# Design review: a nanobody against a secreted protein

The target is a secreted protein: MPLLVPPAPAPALLSVLAALSSPTAVLEARTPALRTAEGPLDAEHPLPVHVFEPASVPGALPQARLTGWRFHIRVGARVAAAGETVATPDGWVFSRFSEGPYLVSTERALRQADALPATYQPHLLSVPGLYMLALWLHAVPRADAATAQPDPADLLIPLAPAPPGIASHRVYRLVELAPVLNVRLAPPPLAGSPA

The starting design is a nanobody (VHH): QVQLQESGGGLVQTGGSLRLSCKASGRTESIYLMAWSRQAPGKQREFVASIDFIEDYIYYSGSVKGRFTVSRDNAKETVYLQMNDLKPEDSAVYYCAATPRLVVTPGERYRLYWGRGTQVTVSS

Here is the predicted structure of the unmutated complex.
């Protein structure tokens, strides 16, 4: 089933597109494919980026905090880079261009999601404490991306590279993976806690 | 292939008003979004305001909110920027921009077209 890509805020989209016109922003990027690109550069496929916030109560769903929007930058038939934006007091602004293993891994995860029998709204879920990024498939496909929160029907696809013990490109139910993330992010237990 | 033509720039006293317009021509049927940006000498180009053509959602930068109003003419691919209570720091070249949806392969892509700009100078 096709994904329902959420609309990005106009300032986020415009800031990325303006940066593609900036020789300074393109030249300072560590994205050789973008710097040597021939032909028009297009932004596509906005993905809202959230930071994973572990549940404070055992058994509760985690929370997600919206921190940015990421776009794929296309040159002809290929995606050459990602353009990333962040929130500031003045609104959504361009942060940087990037490439690396997450670019290819995101494209693969999106193809996996498109082959699923149900329709999802795609998000990125960052787990900075574990150096992890996942495609978050939200089961409410018409949700407002700014207020979207984990739902029991949601899926996660960890992107490569993934932490040890978490399989990259495996489709997890969010309720299956989130407790694992909670444990790995929790502080060590106090001495003498009951079993 | 979208062409943009701004007009309405000029000299104005502090506290005055100007109205900029931008007419889009060429392949305008796919325009998703039009926007205004500005660039003062020695500064980076900054976002001012935008309007989408799907839901007519309007967004303003914090520096102009409450003083500037963006609107569009539904019969023409023309957007306006009404600038009220102008200040010397509003002096800049104002650029119109348009973002059509490019439906050239499966999915949708976005590209930015710029106008040539129109000068606004606010005297003290």
């Amino acid at each position: 089933m096709p994904l329902l890509v959420p609309p990005a805020p106009a300032p986020a989209l415009l800031s990325v597109l303006a940066a593609l016109s900036s020789p300074t922003a393109v030249l300072e990027a560590r994205t050789p494919a973008l710097r040597t690109a021939e032909g028009p550069l297009d932004a596509e496929h906005p993905l809202p980026v959230h930071v994973f916030e572990p549940a404070s109560v055992p058994g509760a769903l985690p929370q997600a905090r919206l921190t940015g929007w990421r776009f794929h930058i296309r040159v002809g038939a290929r995606v050459a880079a990602a353009g990333e934006t962040v929130a500031t007091p003045d609104g959504w602004v361009f942060s940087r261009f990037s490439e690396g293993p997450y670019l290819v891994s995101t494209e693969r995860a999106l193809r996996q999601a498109d082959a699923l029998p149900a329709t999802y709204q795609p998000h990125l879920l960052s787990v900075p404490g574990l150096y992890m990024l996942a495609l978050w498939l939200h089961a409410v496909p018409r949700a407002d991306a700014a207020t979207a929160q984990p739902d029991p029907a949601d899926l996660l696809i960890p992107l490569a590279p993934a932490p040890p013990g978490i399989a990259s490109h495996r489709v997890y139910r969010l309720v299956e993976l989130a407790p694992v993330l909670n444990v790995r992010l929790a502080p060590p237990p106090l001495a003498g806690s009951p079993a | 292939q979208v062409q943009l033509q701004e007009s309405g720039g000029g000299l104005v006293q502090t506290g005055g008003s100007l109205r900029l317009s931008c007419k889009a021509s060429g392949r305008t049927e796919s325009i998703y979004l039009m926007a205004w940006s500005r660039q003062a000498p020695g500064k980076q180009r900054e976002f001012v305001a935008s309007i989408d053509f799907i839901e007519d959602y309007i967004y303003y930068s914090g520096s102009v909110k409450g003083r500037f109003t963006v609107s569009r003419d539904n019969a023409k691919e023309t957007v306006y920027l009404q600038m009220n209570d102008l200040k010397p720091e509003d002096s800049a070249v104002y650029y119109c921009a348009a973002t059509p949806r490019l439906v050239v392969t499966p999915g949708e892509r976005y590209r930015l077209y710029w106008g040539r700009g129109t000068q606004v100078t606010v005297s003290s």

Residues are numbered sequentially along each chain, without an antibody numbering scheme. Every structure and binding effect here is computed, not measured.

The nanobody sits against a hydrophobic helical stretch of the target, from A10 to A18. Binder Y32, L33 and A35 in CDR1, Y59 in CDR2, T99, Y110 and L112 in CDR3, and framework F47 and W114 cover this surface. CDR3 also reaches a target strand, where binder R109 and R111 form salt bridges with target E44 and D42, respectively. Each mutant is made from, and compared with, the best design so far, called the template.

## Y32L + A35L

Binder Y32 rests on target L13, and A35 on target L14. Incorporating Y32L + A35L is predicted to reduce affinity sharply. The mutant has no reliable placement on the target. Leucine may crowd the space that alanine fits, or the aromatic ring may be missed; the pair cannot separate these explanations.

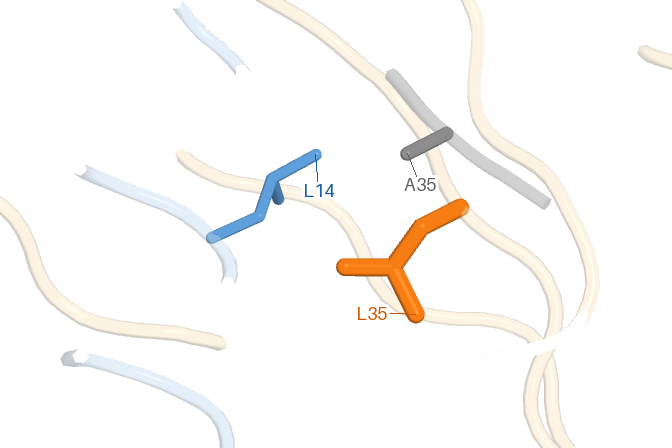
A35L beside target L14, with the old side chain gray, the new one orange and target residues blue. Each close-up shows one of several predicted models, with close polar atoms joined by dashes; only those that persist from model to model count as bonds in the text.

## D52E + Y57I

Neither D52 nor Y57, both in CDR2, touches the target consistently. The mutant's predicted affinity is higher than the template's. E52 lies against target A10 and hydrogen-bonds to its backbone, while I57 stays out of steady contact. Binder Y110 gains target L17, and binder F47 loses target P11. Glutamate's extra reach plausibly helps, though it is not tested alone. This mutant becomes the template.

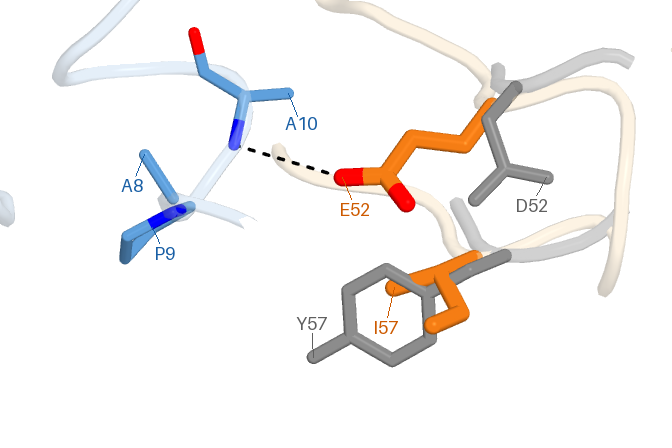
D52E + Y57I with target A8, P9 and A10.

## T99V

T99 in CDR3 lies against target L17. T99V probably leaves the binder holding the target more tightly in the model. Valine keeps that contact and replaces a hydroxyl with a methyl group, which likely suits a leucine neighbour better. Binder E108 gains a backbone hydrogen bond with target H45, binder R111 settles against target D42, and binder Y110 loses target L17. T99V is carried forward.

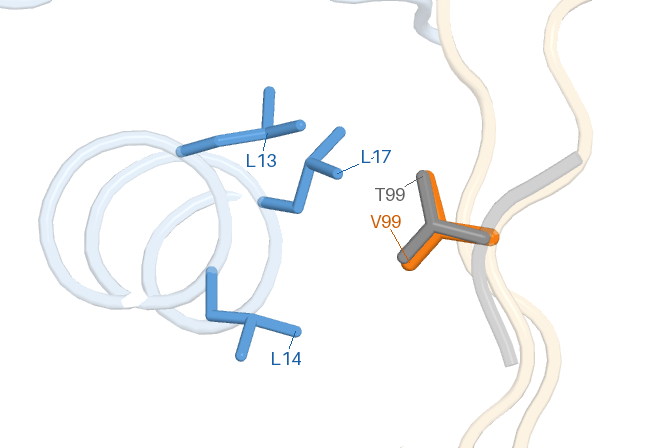
T99V with target L13, L14 and L17.

## F53W + I58E + Y110F

F53 and I58 have no steady target partners; Y110 touches target L13 and shares a backbone hydrogen bond with target A43. Following these substitutions, predicted affinity increases over the template's. F110 keeps both interactions, so the hydroxyl appears dispensable, and W53 and E58 remain without steady partners. The contacts do not explain the gain. All three substitutions enter the template.

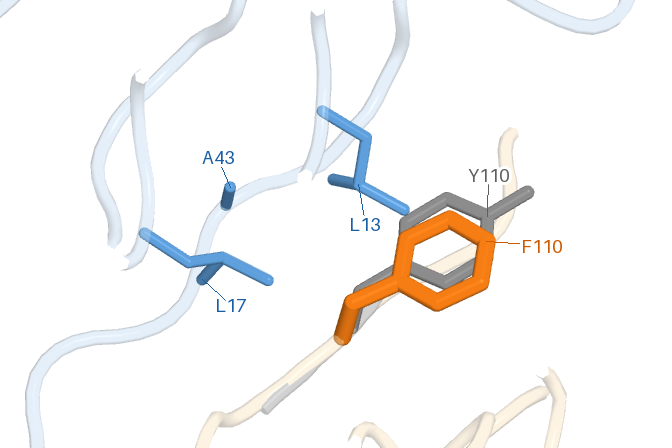
Y110F with target L13, L17 and A43.

## A35S + Y59F + F110W

A35 touches target L14, Y59 covers target A10 and P11, and F110 links target L13 and A43. Incorporating the three is expected to reduce affinity greatly. The binder shifts: W110 moves to target V5, E44, H45 and P46, bonding to the H45 backbone. S35 only grazes target L14, which F59 now reaches. Binder Y32, E52 and V99 lose their side-chain seats on the helix, despite new contacts that include a salt bridge from binder R45 to target D42. Tryptophan may be too large for the original site, but its role is not isolated.

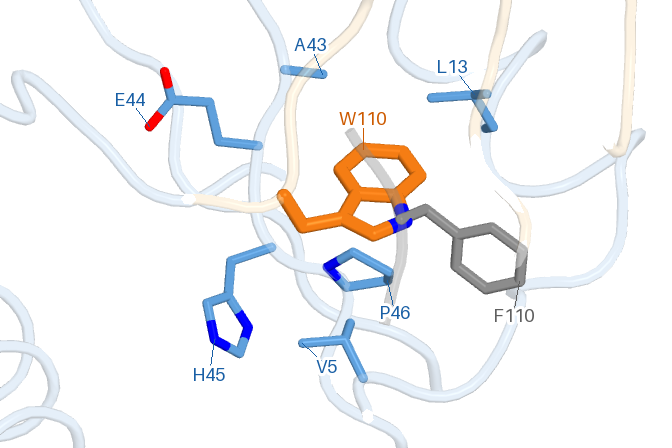
F110W with target V5, L13 and A43 to P46, the old binder laid onto the new pose.

## Y32T + R109K

Y32 rests on target L13. R109 lies against target D42, E44 and R74, pairing with E44 despite the like charge of R74. The mutant's computed affinity appears far lower than the template's, and its position is uncertain. Lysine keeps the charge but lacks arginine's broad hydrogen-bonding group; losing the ring at position 32 could equally be responsible.

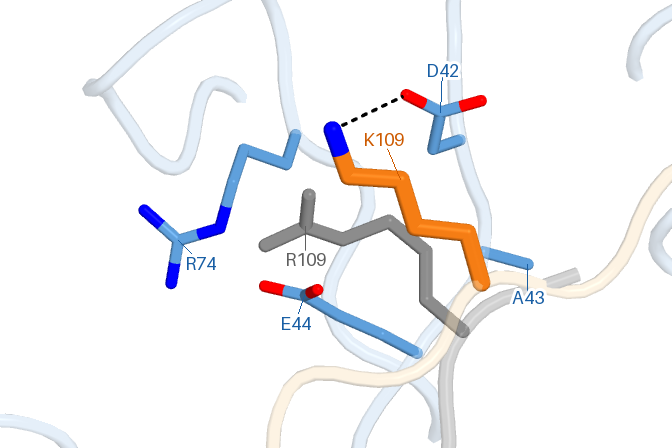
R109K with target D42, A43, E44 and R74.

## R109V

Here only R109, the salt-bridge partner of target E44, changes. R109V probably leaves the binder attached far less tightly in the model, with no dependable pose. Short, neutral valine cannot replace the bridge, and any relief from repulsion by target R74 seems insufficient to compensate.

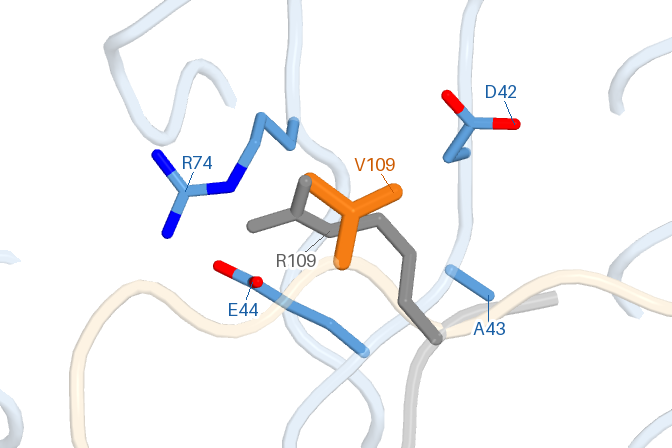
R109V with target D42, A43, E44 and R74.

## Y59K + R111S + L112E

Y59 covers target A10 and P11, R111 touches target P40 and pairs with D42, and L112 meets target L17. Following these substitutions, predicted affinity falls steeply from the template's, and no clear binding mode emerges. Putting charges against the hydrophobic helix and removing a salt bridge could both contribute.

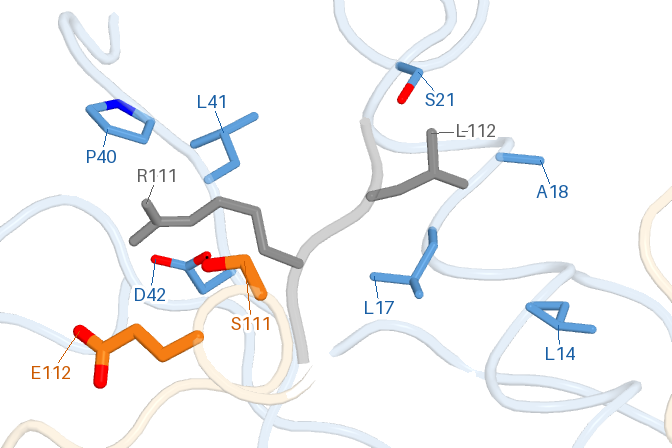
R111S + L112E with target L14, L17, A18, S21 and P40 to D42.

## V99R + F110I

V99 touches target L17, while F110 meets target L13 and the A43 backbone. Incorporating V99R + F110I is predicted to reduce affinity markedly. The binder cannot be placed with confidence. A long, charged arginine likely fits poorly against leucine, and branched isoleucine may not replace a flat ring.

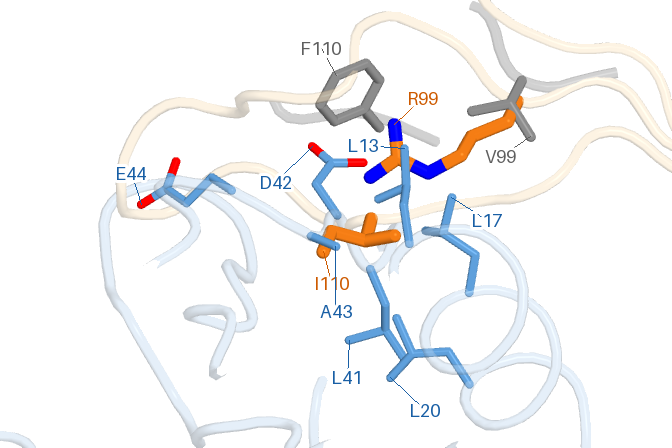
V99R + F110I, laid onto the template's pose, with target L13, L17, L20 and L41 to E44.

## R109Y

R109 sits among target D42, E44 and R74. With tyrosine there, modelled affinity is seemingly much lower than the template's, and the pose is unresolved. Tyrosine offers bulk and a hydrogen-bond donor, so the loss suggests these cannot stand in for arginine's charge and shape.

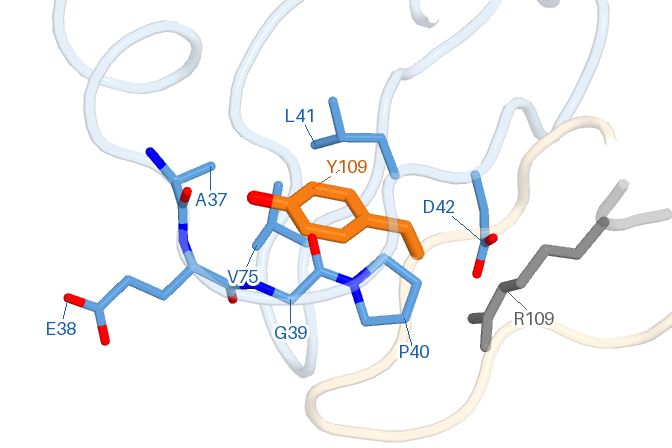
R109Y, laid onto the template's pose, with target A37 to D42 and V75.

## R109H

Histidine replaces the same arginine that bridges to target E44. R109H probably leaves a much weaker predicted binder, with no settled placement. Histidine is shorter and mostly uncharged at neutral pH, so it likely cannot sustain the bridge.

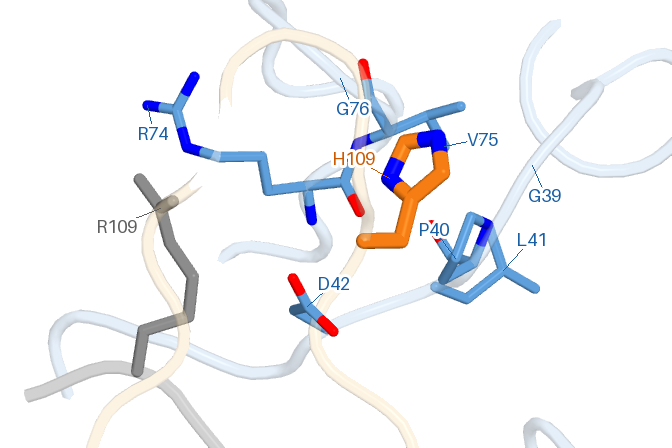
R109H, laid onto the template's pose, with target G39 to D42 and R74 to G76.

## Y32L + G107S

Y32 rests on target L13, and G107 in CDR3 brushes target V5 and H45. Following Y32L + G107S, computed affinity drops far below the template's, and the binding geometry is uncertain. Every mutant lacking Y32 has fared badly, suggesting that its ring matters, but serine might also restrict a loop shape that glycine allows.

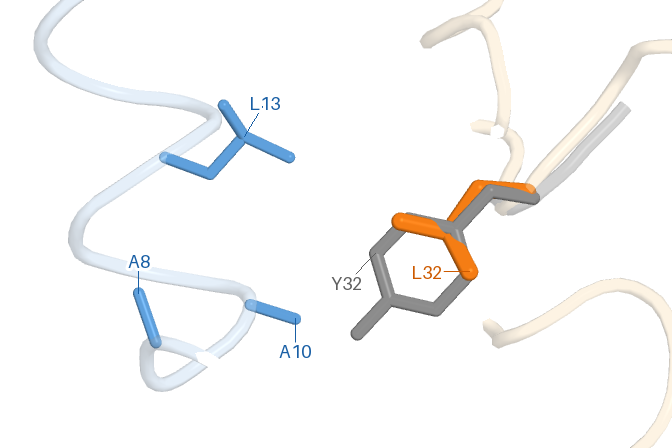
Y32L, laid onto the template's pose, with target A8, A10 and L13.

## Y59W + R109N + R111W

Y59 covers target A10 and P11; R109 and R111 pair with target E44 and D42. Incorporating these substitutions is expected to reduce affinity severely. No trustworthy pose results. Removing both positive charges facing the acidic strand is a likely cause, and the bulky tryptophans may add crowding.

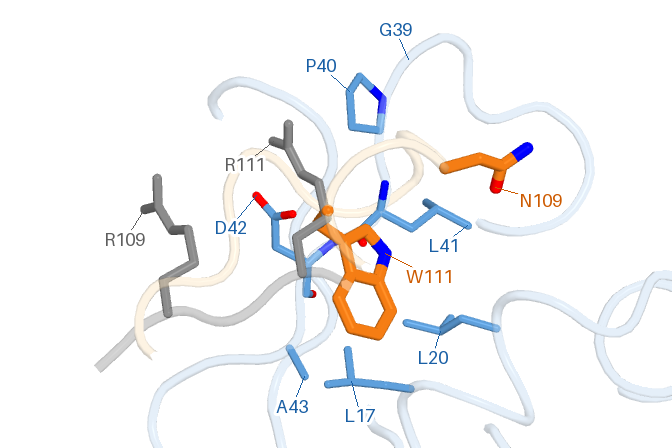
R109N + R111W, laid onto the template's pose, with target L17, L20 and G39 to A43.

## L102N + R109N + R111K

L102 lightly touches target D42, beside the salt bridges of R109 and R111. The mutant's predicted affinity seems far lower than the template's, and its placement is unreliable. Losing R109 may be enough to explain this, so whether lysine can serve at position 111 remains open.

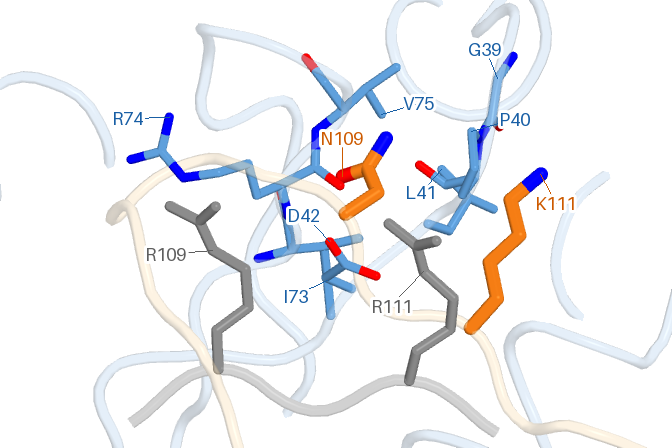
R109N + R111K, laid onto the template's pose, with target G39 to D42 and I73 to V75.

## E108D + R111P

E108 bonds through its backbone to target H45, and R111 engages target P40 and D42. The pair probably leaves the binder far more loosely held in the model, without a defined pose. Aspartate could in principle keep a backbone bond, whereas proline removes the salt bridge and constrains the loop, making it the likelier cause.

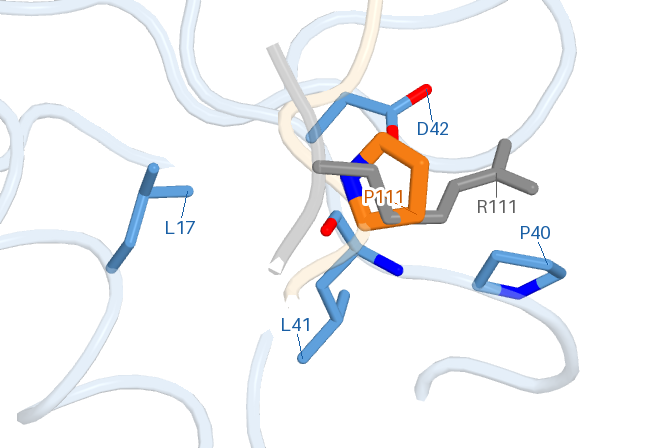
R111P, laid onto the template's pose, with target L17, P40, L41 and D42.

## Y59F

Y59 lies over target A10 and P11. Following Y59F, predicted affinity decreases relative to the template. Phenylalanine keeps both contacts, but binder E52 loses its hold on target A10. The tyrosine hydroxyl may help position E52, an indirect role that the ring's own contacts would not reveal.

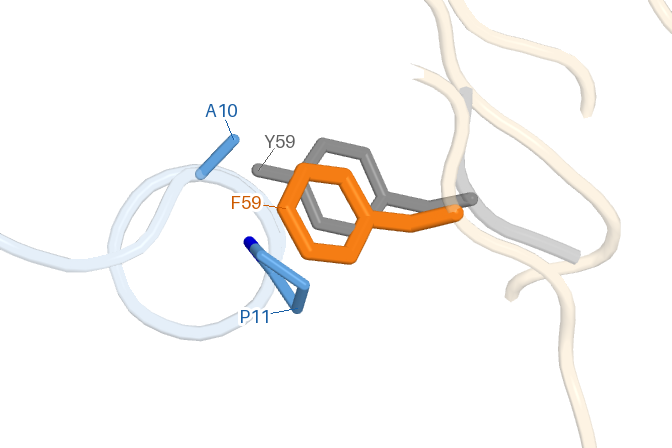
Y59F with target A10 and P11.

## L33A + R109L + F110Y

L33 touches target A10 and L14, R109 pairs with target E44, and F110 meets target L13 and A43. Incorporating these substitutions is predicted to reduce affinity greatly, and the pose is again in doubt. Earlier templates accommodate Y110, so the lost salt bridge and the reduced coverage of the helix by alanine are more plausible causes.

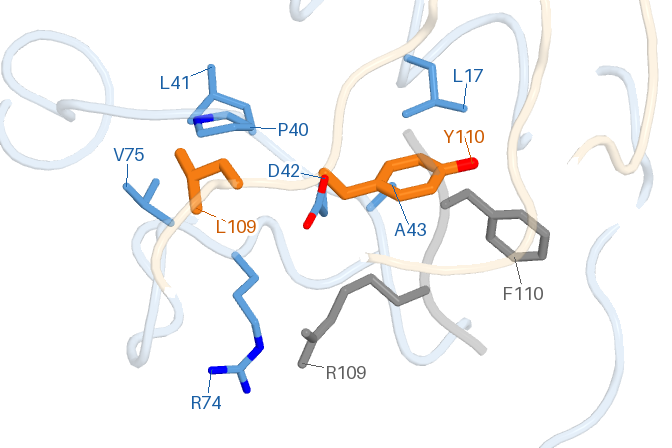
R109L + F110Y, laid onto the template's pose, with target L17, P40 to A43, R74 and V75.

## The final design and what the target wants

The best design carries D52E + F53W + Y57I + I58E + T99V + Y110F: QVQLQESGGGLVQTGGSLRLSCKASGRTESIYLMAWSRQAPGKQREFVASIEWIEDIEYYSGSVKGRFTVSRDNAKETVYLQMNDLKPEDSAVYYCAAVPRLVVTPGERFRLYWGRGTQVTVSS

Its predicted binding is far stronger than the starting design's, and its interface is modelled with confidence.

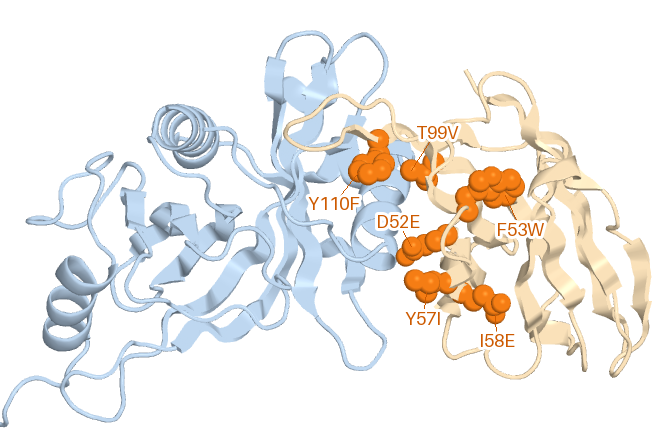
The final complex, with the target pale blue, the binder pale orange and side chains that differ from the start as orange spheres.

The predictions favor a close-fitting, largely nonpolar surface against the target's helix. Binder Y32 and F110 cover target L13; binder L33, A35 and F47 surround target L14; binder V99 and L112 meet target L17; and binder W114 touches target A18 and hydrogen-bonds to S21. Binder E52 and Y59 hold the region around target A10. Single substitutions support valine over threonine at position 99 and tyrosine over phenylalanine at 59.

At the acidic strand, the predictions favor binder R109 opposite target E44 and, on less direct evidence, R111 opposite target D42. They also favor a CDR3 shape that keeps the backbone bonds from binder F110 to target A43 and from binder E108 to target H45.

The clearest change to avoid is replacing R109, even though it sits near target R74. Charges facing the helix's leucines, loss of the ring at 32, larger or polar residues at 35, and tryptophan or isoleucine at 110 also look unfavorable, although each is tested only alongside other substitutions.